# Fitting a helical minibinder to a terminase small subunit

The target is a terminase small subunit, or possibly one domain of it, from the machinery that packages viral DNA.

Target sequence: MPVSSKPRKKSVGNPKAQETTAIRWDELREPIENCELLLGTLGAAIYQATQPCRLRLTQNKRDEFVALSTSTNKDLTELQTELTTIKNSITPMYGKEVDEQSILLQYNYGMSLMNILERASDILRPDVARLSQLRVEGMENQIRFANSVKSQGATEA

Starting binder, 85 residues: MKKLAKLLKKFFENAFKIFYKYLTPKQKKKFKRLLKKIFKLDFDDPEGRKLFREYSPEIAKILEEALKEMKKEKKKKKKKKKKKK

This is the structural model for those sequences.
Amino acid sequence: MPVSSKPRKKSVGNPKAQETTAIRWDELREPIENCELLLGTLGAAIYQATQPCRLRLTQNKRDEFVALSTSTNKDLTELQTELTTIKNSITPMYGKEVDEQSILLQYNYGMSLMNILERASDILRPDVARLSQLRVEGMENQIRFANSVKSQGATEA
Amino acid sequence: MKKLAKLLKKFFENAFKIFYKYLTPKQKKKFKRLLKKIFKLDFDDPEGRKLFREYSPEIAKILEEALKEMKKEKKKKKKKKKKKK
């Protein structure tokens, strides 16, 4: 017995339609937070990979490491700035329903978040992975070199 | 990307429901067809995202037209209120 309950006037005449007519700005909170988490994770990886450290790399790989350090920091900053602009535009609207006139605006923010996530996932994340790989390789090579020197000194002694 | 893709798909579905009364029969048919295409896409696949970027502007155009019709309806209501005073 569905409440043929149009006369109740709890919504625009259909209780189930109520959910479809009330879109809230808060629905973008989780996508924004997910983007923040991804960019924060990538930022931490870039920061760790670029801390001062002795790295033993060929010249070509060292050039690549320096170039990636520069480009990943630049790309991260650009994405974080774009995300912050979106977040600042939407945060005052939290707790409010999106009126019908603003639904396209909310969609456009969603598309912008997708664009940020796509650039982070398809461009930045692989570059950060490569940057991190080069750092690990350089650190391992340096450790092997240092151990080789110690073993050589111990043997000669 | 899956969570955002899920939200965007839900968003289009909700927009269709909200703007339904402002769509022509031709627009409703096209919107439904585009929704079906978008719901089949795999957003982890770059080809899926390419197709989404192809389809989503067509939906956005339909929504813009529907929003224009909704604004016309609101203007008529405001004008009617003023005249009845």

The site is mostly helical. One stretch of the target runs from E100 to D122, presenting I103, L104, Y107, G110, M111, M114, L117 and E118. Beside it lie E27, L28, E30, P31 and N34, and a loop carrying T21 and I23. The binder meets this surface mainly with its first and third helices.

Nothing here was measured: all structures and binding effects are computational predictions. Each mutant is built on, and compared with, the best design so far, called the reference.

## Along the first helix

What does L4Y/L67K do, with one substitution in helix 1 and another in helix 3? It is predicted to impair binding. Binder L4 rests against target P31, L113 and M114. Tyrosine keeps these, reaches L117 and hydrogen-bonds to the backbone of G110 and M114. At binder position 67, leucine's contact with target Q101 gives way to a lysine that only grazes Q101 and L104. The ring may crowd the site, or the lysine may cost useful packing.

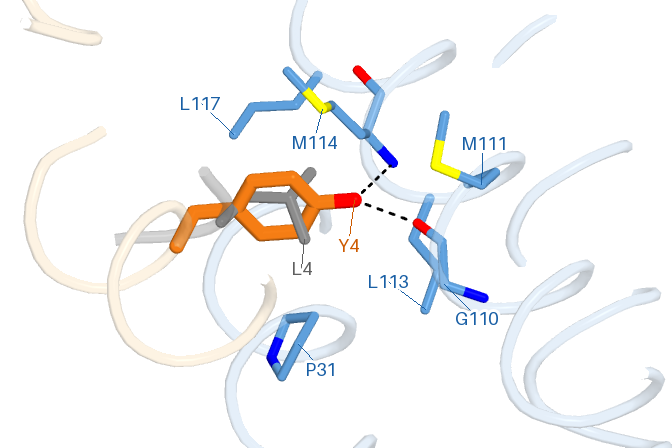
L4Y near target P31, G110, L113 and M114, with the old side chain gray, the new one orange and target residues blue. These views use one predicted model apiece and draw its polar contacts as dashes; some don't hold up in repeat predictions, and the text doesn't count them.

How does L4V/I18L fare? The modelled interaction gets stronger, and this mutant becomes the reference. Binder V4 trades target P31 for L117 while keeping L113 and M114, and neighboring K3 picks up P31. Binder position 18 leaves target T21, I23 and I103 for E100, which binder F19 now touches too. A compact side chain at position 4 may help the helix settle, though either substitution could be responsible.

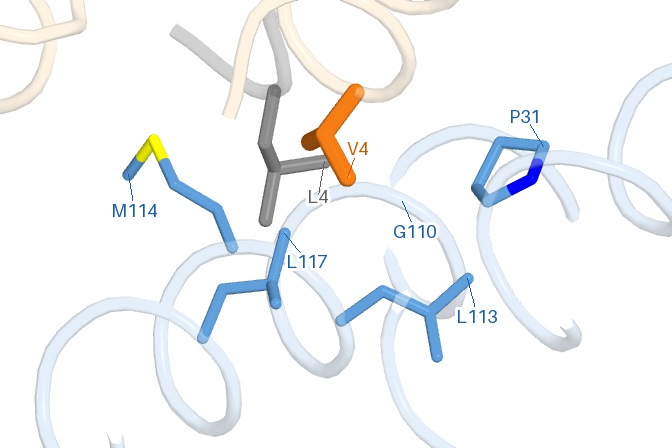
L4V beside target P31, L113, M114 and L117.

What about F11Y/L35F, in helices 1 and 2? It is predicted to impair binding severely. Binder Y11 retains the phenylalanine's contacts with target I103 and Y107 and adds a hydrogen bond to the I103 backbone. However, the binder's N-terminal residues lose contacts with target P31, L113 and M114. Fitting the hydroxyl may shift the helix; alternatively, F35, which like L35 stays off the target, may disturb the binder's fold.

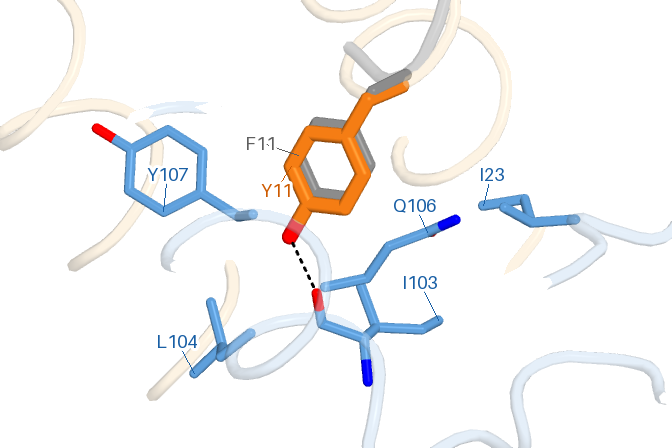
F11Y with target I103, L104, Q106 and Y107.

## Around the target's methionines

What happens with F43D/L67I, in a binder loop and helix 3? The modelled interaction gets much weaker. Binder F43 lies against target M114, a contact that aspartate loses. Binder L67 touches target E100, I103 and L104 in the reference, and isoleucine keeps only the latter pair. Replacing an aromatic ring with a charge beside methionine is the likelier cause, but it is not tested alone.

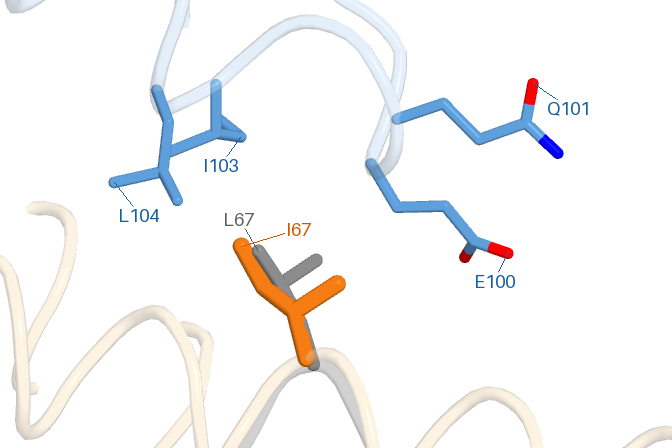
L67I near target E100, I103 and L104.

And L8T/K17Q, both in helix 1? Predicted binding is badly impaired, and the mutant cannot be placed reliably on the target. In the reference, binder L8 covers target G110 and M114, while K17 only brushes target P15. Glycine leaves a hollow on a helix surface that leucine can fill, so the shorter, polar threonine is the more plausible culprit.

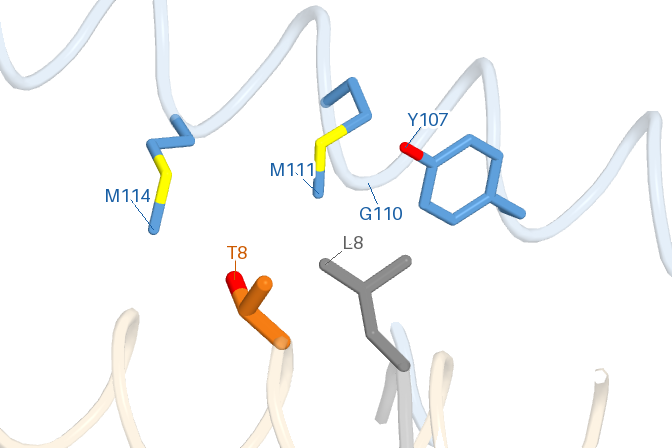
L8T beside target Y107, G110, M111 and M114.

What follows from F52L/R53E, neighbors in helix 3? The modelled interaction is far weaker, with no trustworthy bound arrangement. In the reference, binder F52 leans on target M111 and M114. Binder R53 touches M114, hydrogen-bonds to N115 and forms a salt bridge with E118. Glutamate would put like charges together while leucine would cover less of the methionines, and both could contribute.

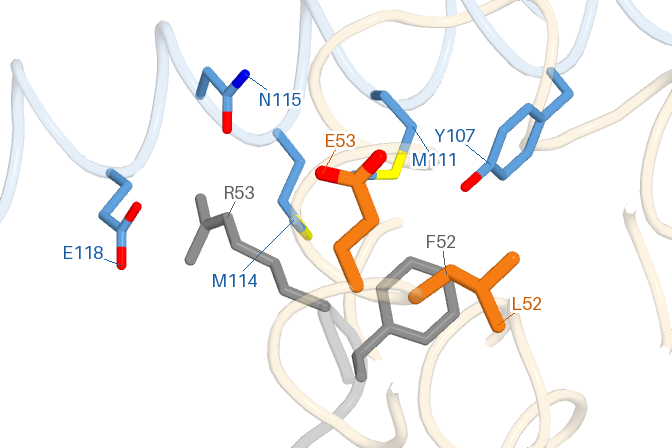
F52L/R53E laid onto the reference's pose, with target M111, M114, N115 and E118.

## The two ends of the first helix

How does the binder respond to M1S/K32V? The pair is predicted to impair binding sharply. Binder M1 stretches across target M114, L117 and E118, whereas serine only skims L117 and E118. Binder K3 and V4 also lose target P31 and L113, respectively. Position 32, in helix 2, makes no lasting contact either way, which points toward lost packing at the terminus, though an effect on the fold remains possible.

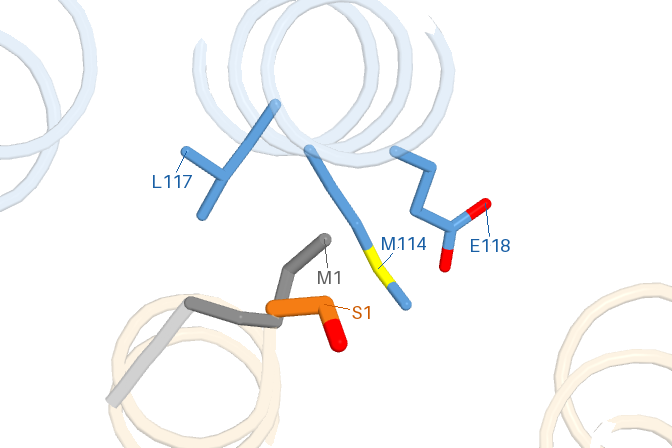
M1S near target M114, L117 and E118.

What of M1Q/K21D? Again the modelled interaction gets much weaker. Binder Q1 keeps target L117 and E118 and hydrogen-bonds to S121, but lets go of M114. Binder position 21 stays clear of the target as either residue. Together with the serine mutant, this suggests that position 1 prefers a nonpolar side chain, although each result includes a second substitution.

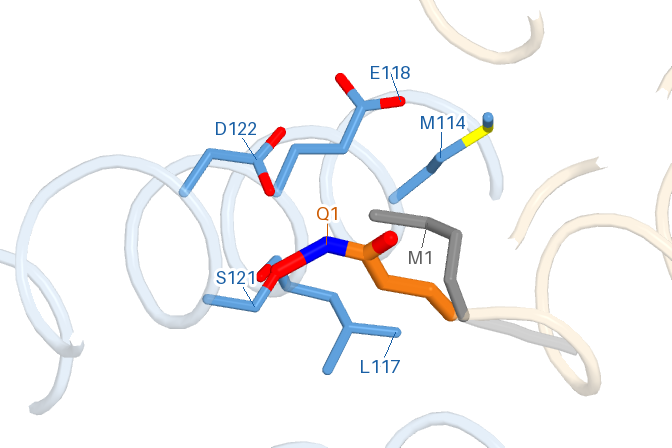
M1Q with target M114, L117, E118 and S121.

What does L18Q/F19L bring at the helix's other end? It is predicted to impair binding greatly. In the reference, binder L18 and F19 both touch target E100, and F19 also meets I103. The replacements both reach I103 but leave E100. Binder F11 gains contacts while K3, V4 and K10 lose some, suggesting that less hydrophobic bulk here lets the whole helix shift.

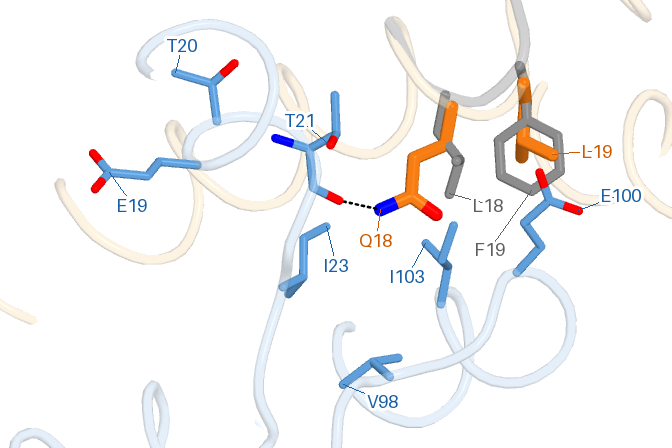
L18Q/F19L near target T21, I23, E100 and I103.

## The rim and center of the site

What comes of K3A/S56A, in helices 1 and 3? It is predicted to improve binding, and both substitutions enter the reference. Binder A3 still touches target E30 and P31, but gives up N34 and the lysine's salt bridge to E30. Binder A56 stays against target Y107 without serine's hydrogen bond, and A60 joins it there. The contacts alone do not explain the gain. Alanine favors helices, and exposed polar interactions often contribute little, which may be why the trade works.

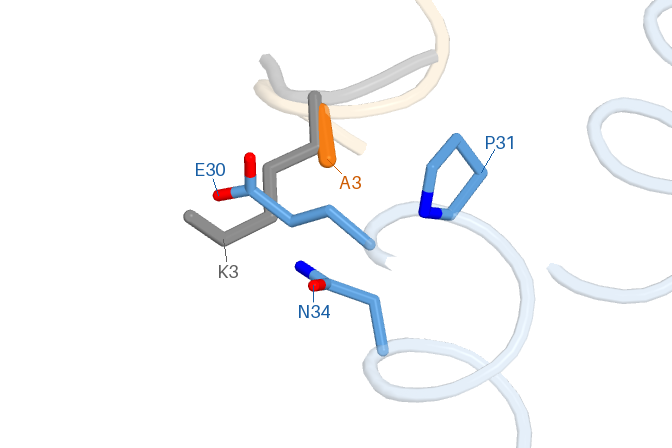
K3A beside target E30, P31 and N34.

Does N14D/K74L make a difference? Predicted binding is essentially unchanged, so the reference stays. Binder D14 keeps asparagine's contacts with target T21 and I23, although its charge lies near target E27. Binder position 74, in helix 3, only grazes target Q101 as leucine, much as lysine grazed E100 and Q101. Both positions seem tolerant, unless their effects cancel.

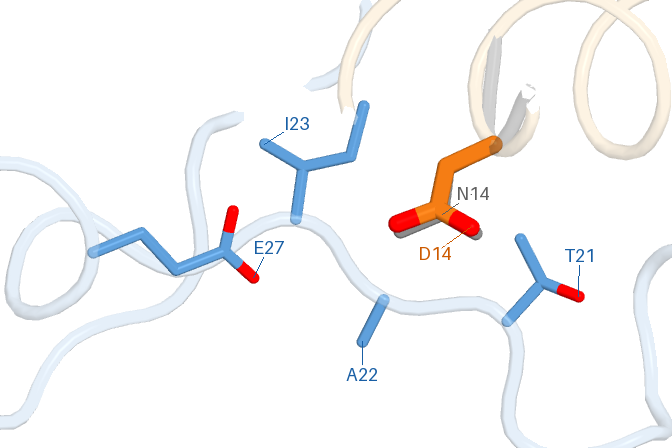
N14D with target T21, I23 and E27.

What is the effect of R49L/R53V in helix 3? The modelled interaction gets far weaker, and no dependable binding geometry emerges. In the reference, both binder arginines lie against target M114 and form salt bridges with E118, and R49 also pairs with D122. Leucine and valine cannot complement that acidic patch. Both mutants that remove R53 fare poorly, consistent with a need for positive charge here, though neither isolates it.

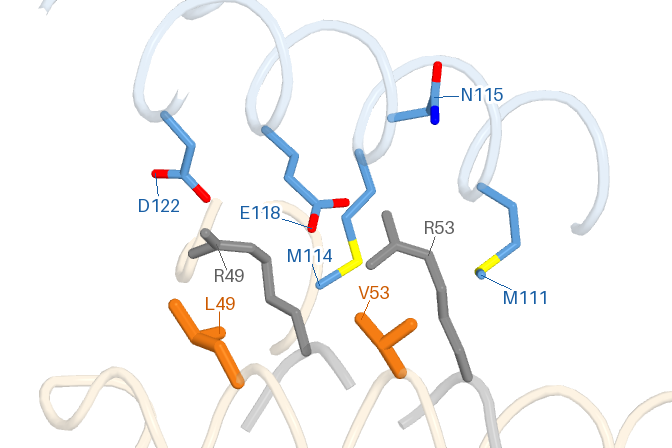
R49L/R53V near target M114, N115, E118 and D122.

What does L7F do on its own in helix 1? It is predicted to improve binding and is carried forward. Binder F7 keeps leucine's contacts with target E27, L28 and P31 and extends to Q106 and G110. Binder L8 also gains target Y107, and M1 regains M114. The larger ring appears to fill spare room between the two helical stretches of the site.

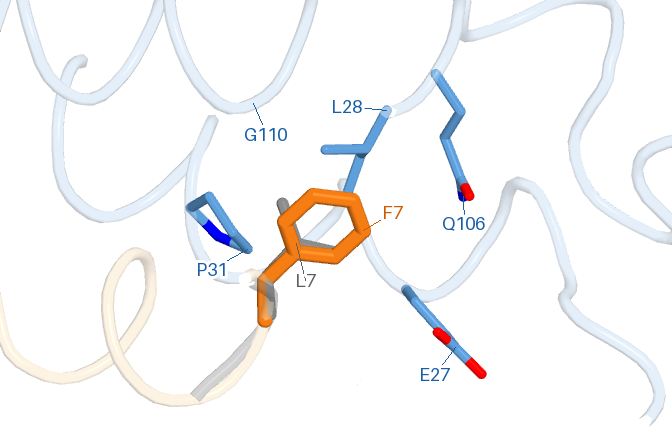
L7F among target E27, L28, P31, Q106 and G110.

## The periphery

Does M70L, toward the end of helix 3, matter? The modelled interaction holds about level, and the reference keeps methionine. Either binder side chain rests against target E100, so they seem interchangeable at this edge.

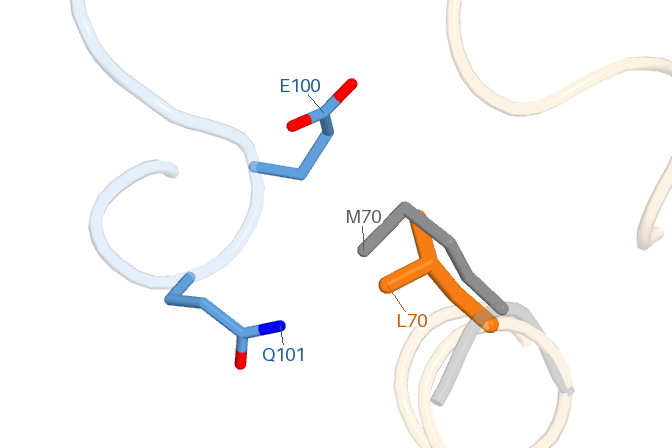
M70L near target E100 and Q101.

How about reversing a helix 3 charge with K61E? Predicted binding hardly moves, and the substitution is not kept. Neither side chain holds a contact with the target, which probably explains the indifference.

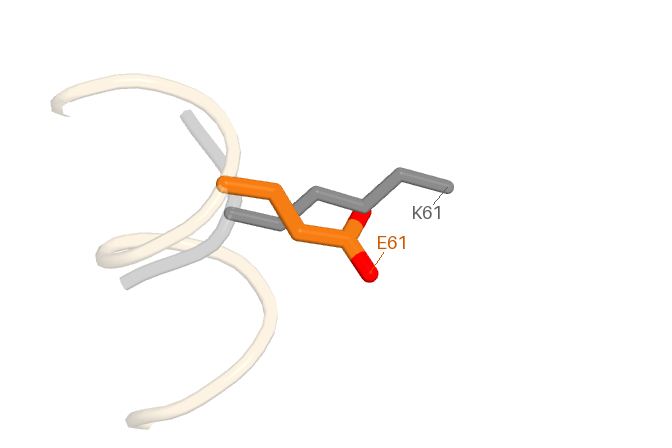
K61E, with no target residue close enough to draw.

And K2D/P57Q, in helices 1 and 3? The modelled interaction stays much the same, as does the reference. Binder D2 just brushes target N34, where lysine made no lasting contact, and position 57 remains off the interface.

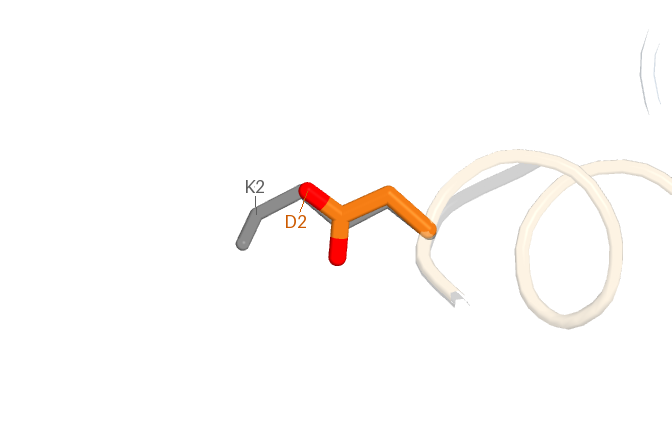
K2D, with no target residue near enough to show.

## What this target wants

The best design carries K3A/L4V/L7F/I18L/S56A. It is predicted to bind much more strongly than the start, and its interface is modelled with confidence.

Final binder: MKAVAKFLKKFFENAFKLFYKYLTPKQKKKFKRLLKKIFKLDFDDPEGRKLFREYAPEIAKILEEALKEMKKEKKKKKKKKKKKK

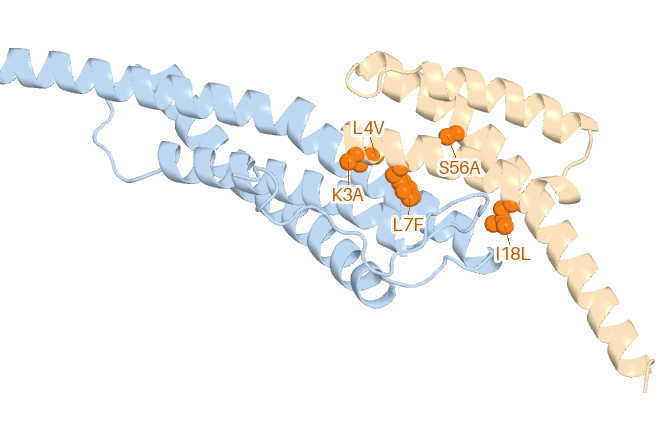
The final complex, with the target pale blue, the binder pale orange and side chains that differ from the start shown as orange spheres.

The predictions favor a nonpolar face on helix 1: methionine at binder position 1 and compact valine at 4 near target M114 and L117, phenylalanine at 7 between L28 and G110, leucine at 8 over G110, and phenylalanines at 11 and 19 around I103. Only F7 is supported by a single substitution; the other preferences are inferred from pairs.

They also favor binder F43 and F52 against the target's methionines, L67 against L104, and arginines at 49 and 53 facing the acidic patch of E118 and D122. Alanine suffices at binder positions 3 and 56, while 2, 14, 57, 61, 70 and 74 tolerate the changes tried.

The modelled results argue against putting polar side chains on the nonpolar face or stripping positive charge from the acidic patch. They also warn against chasing hydrogen bonds: the mutants with Y4, Y11 or Q1 all form new ones, yet all are predicted to bind more weakly.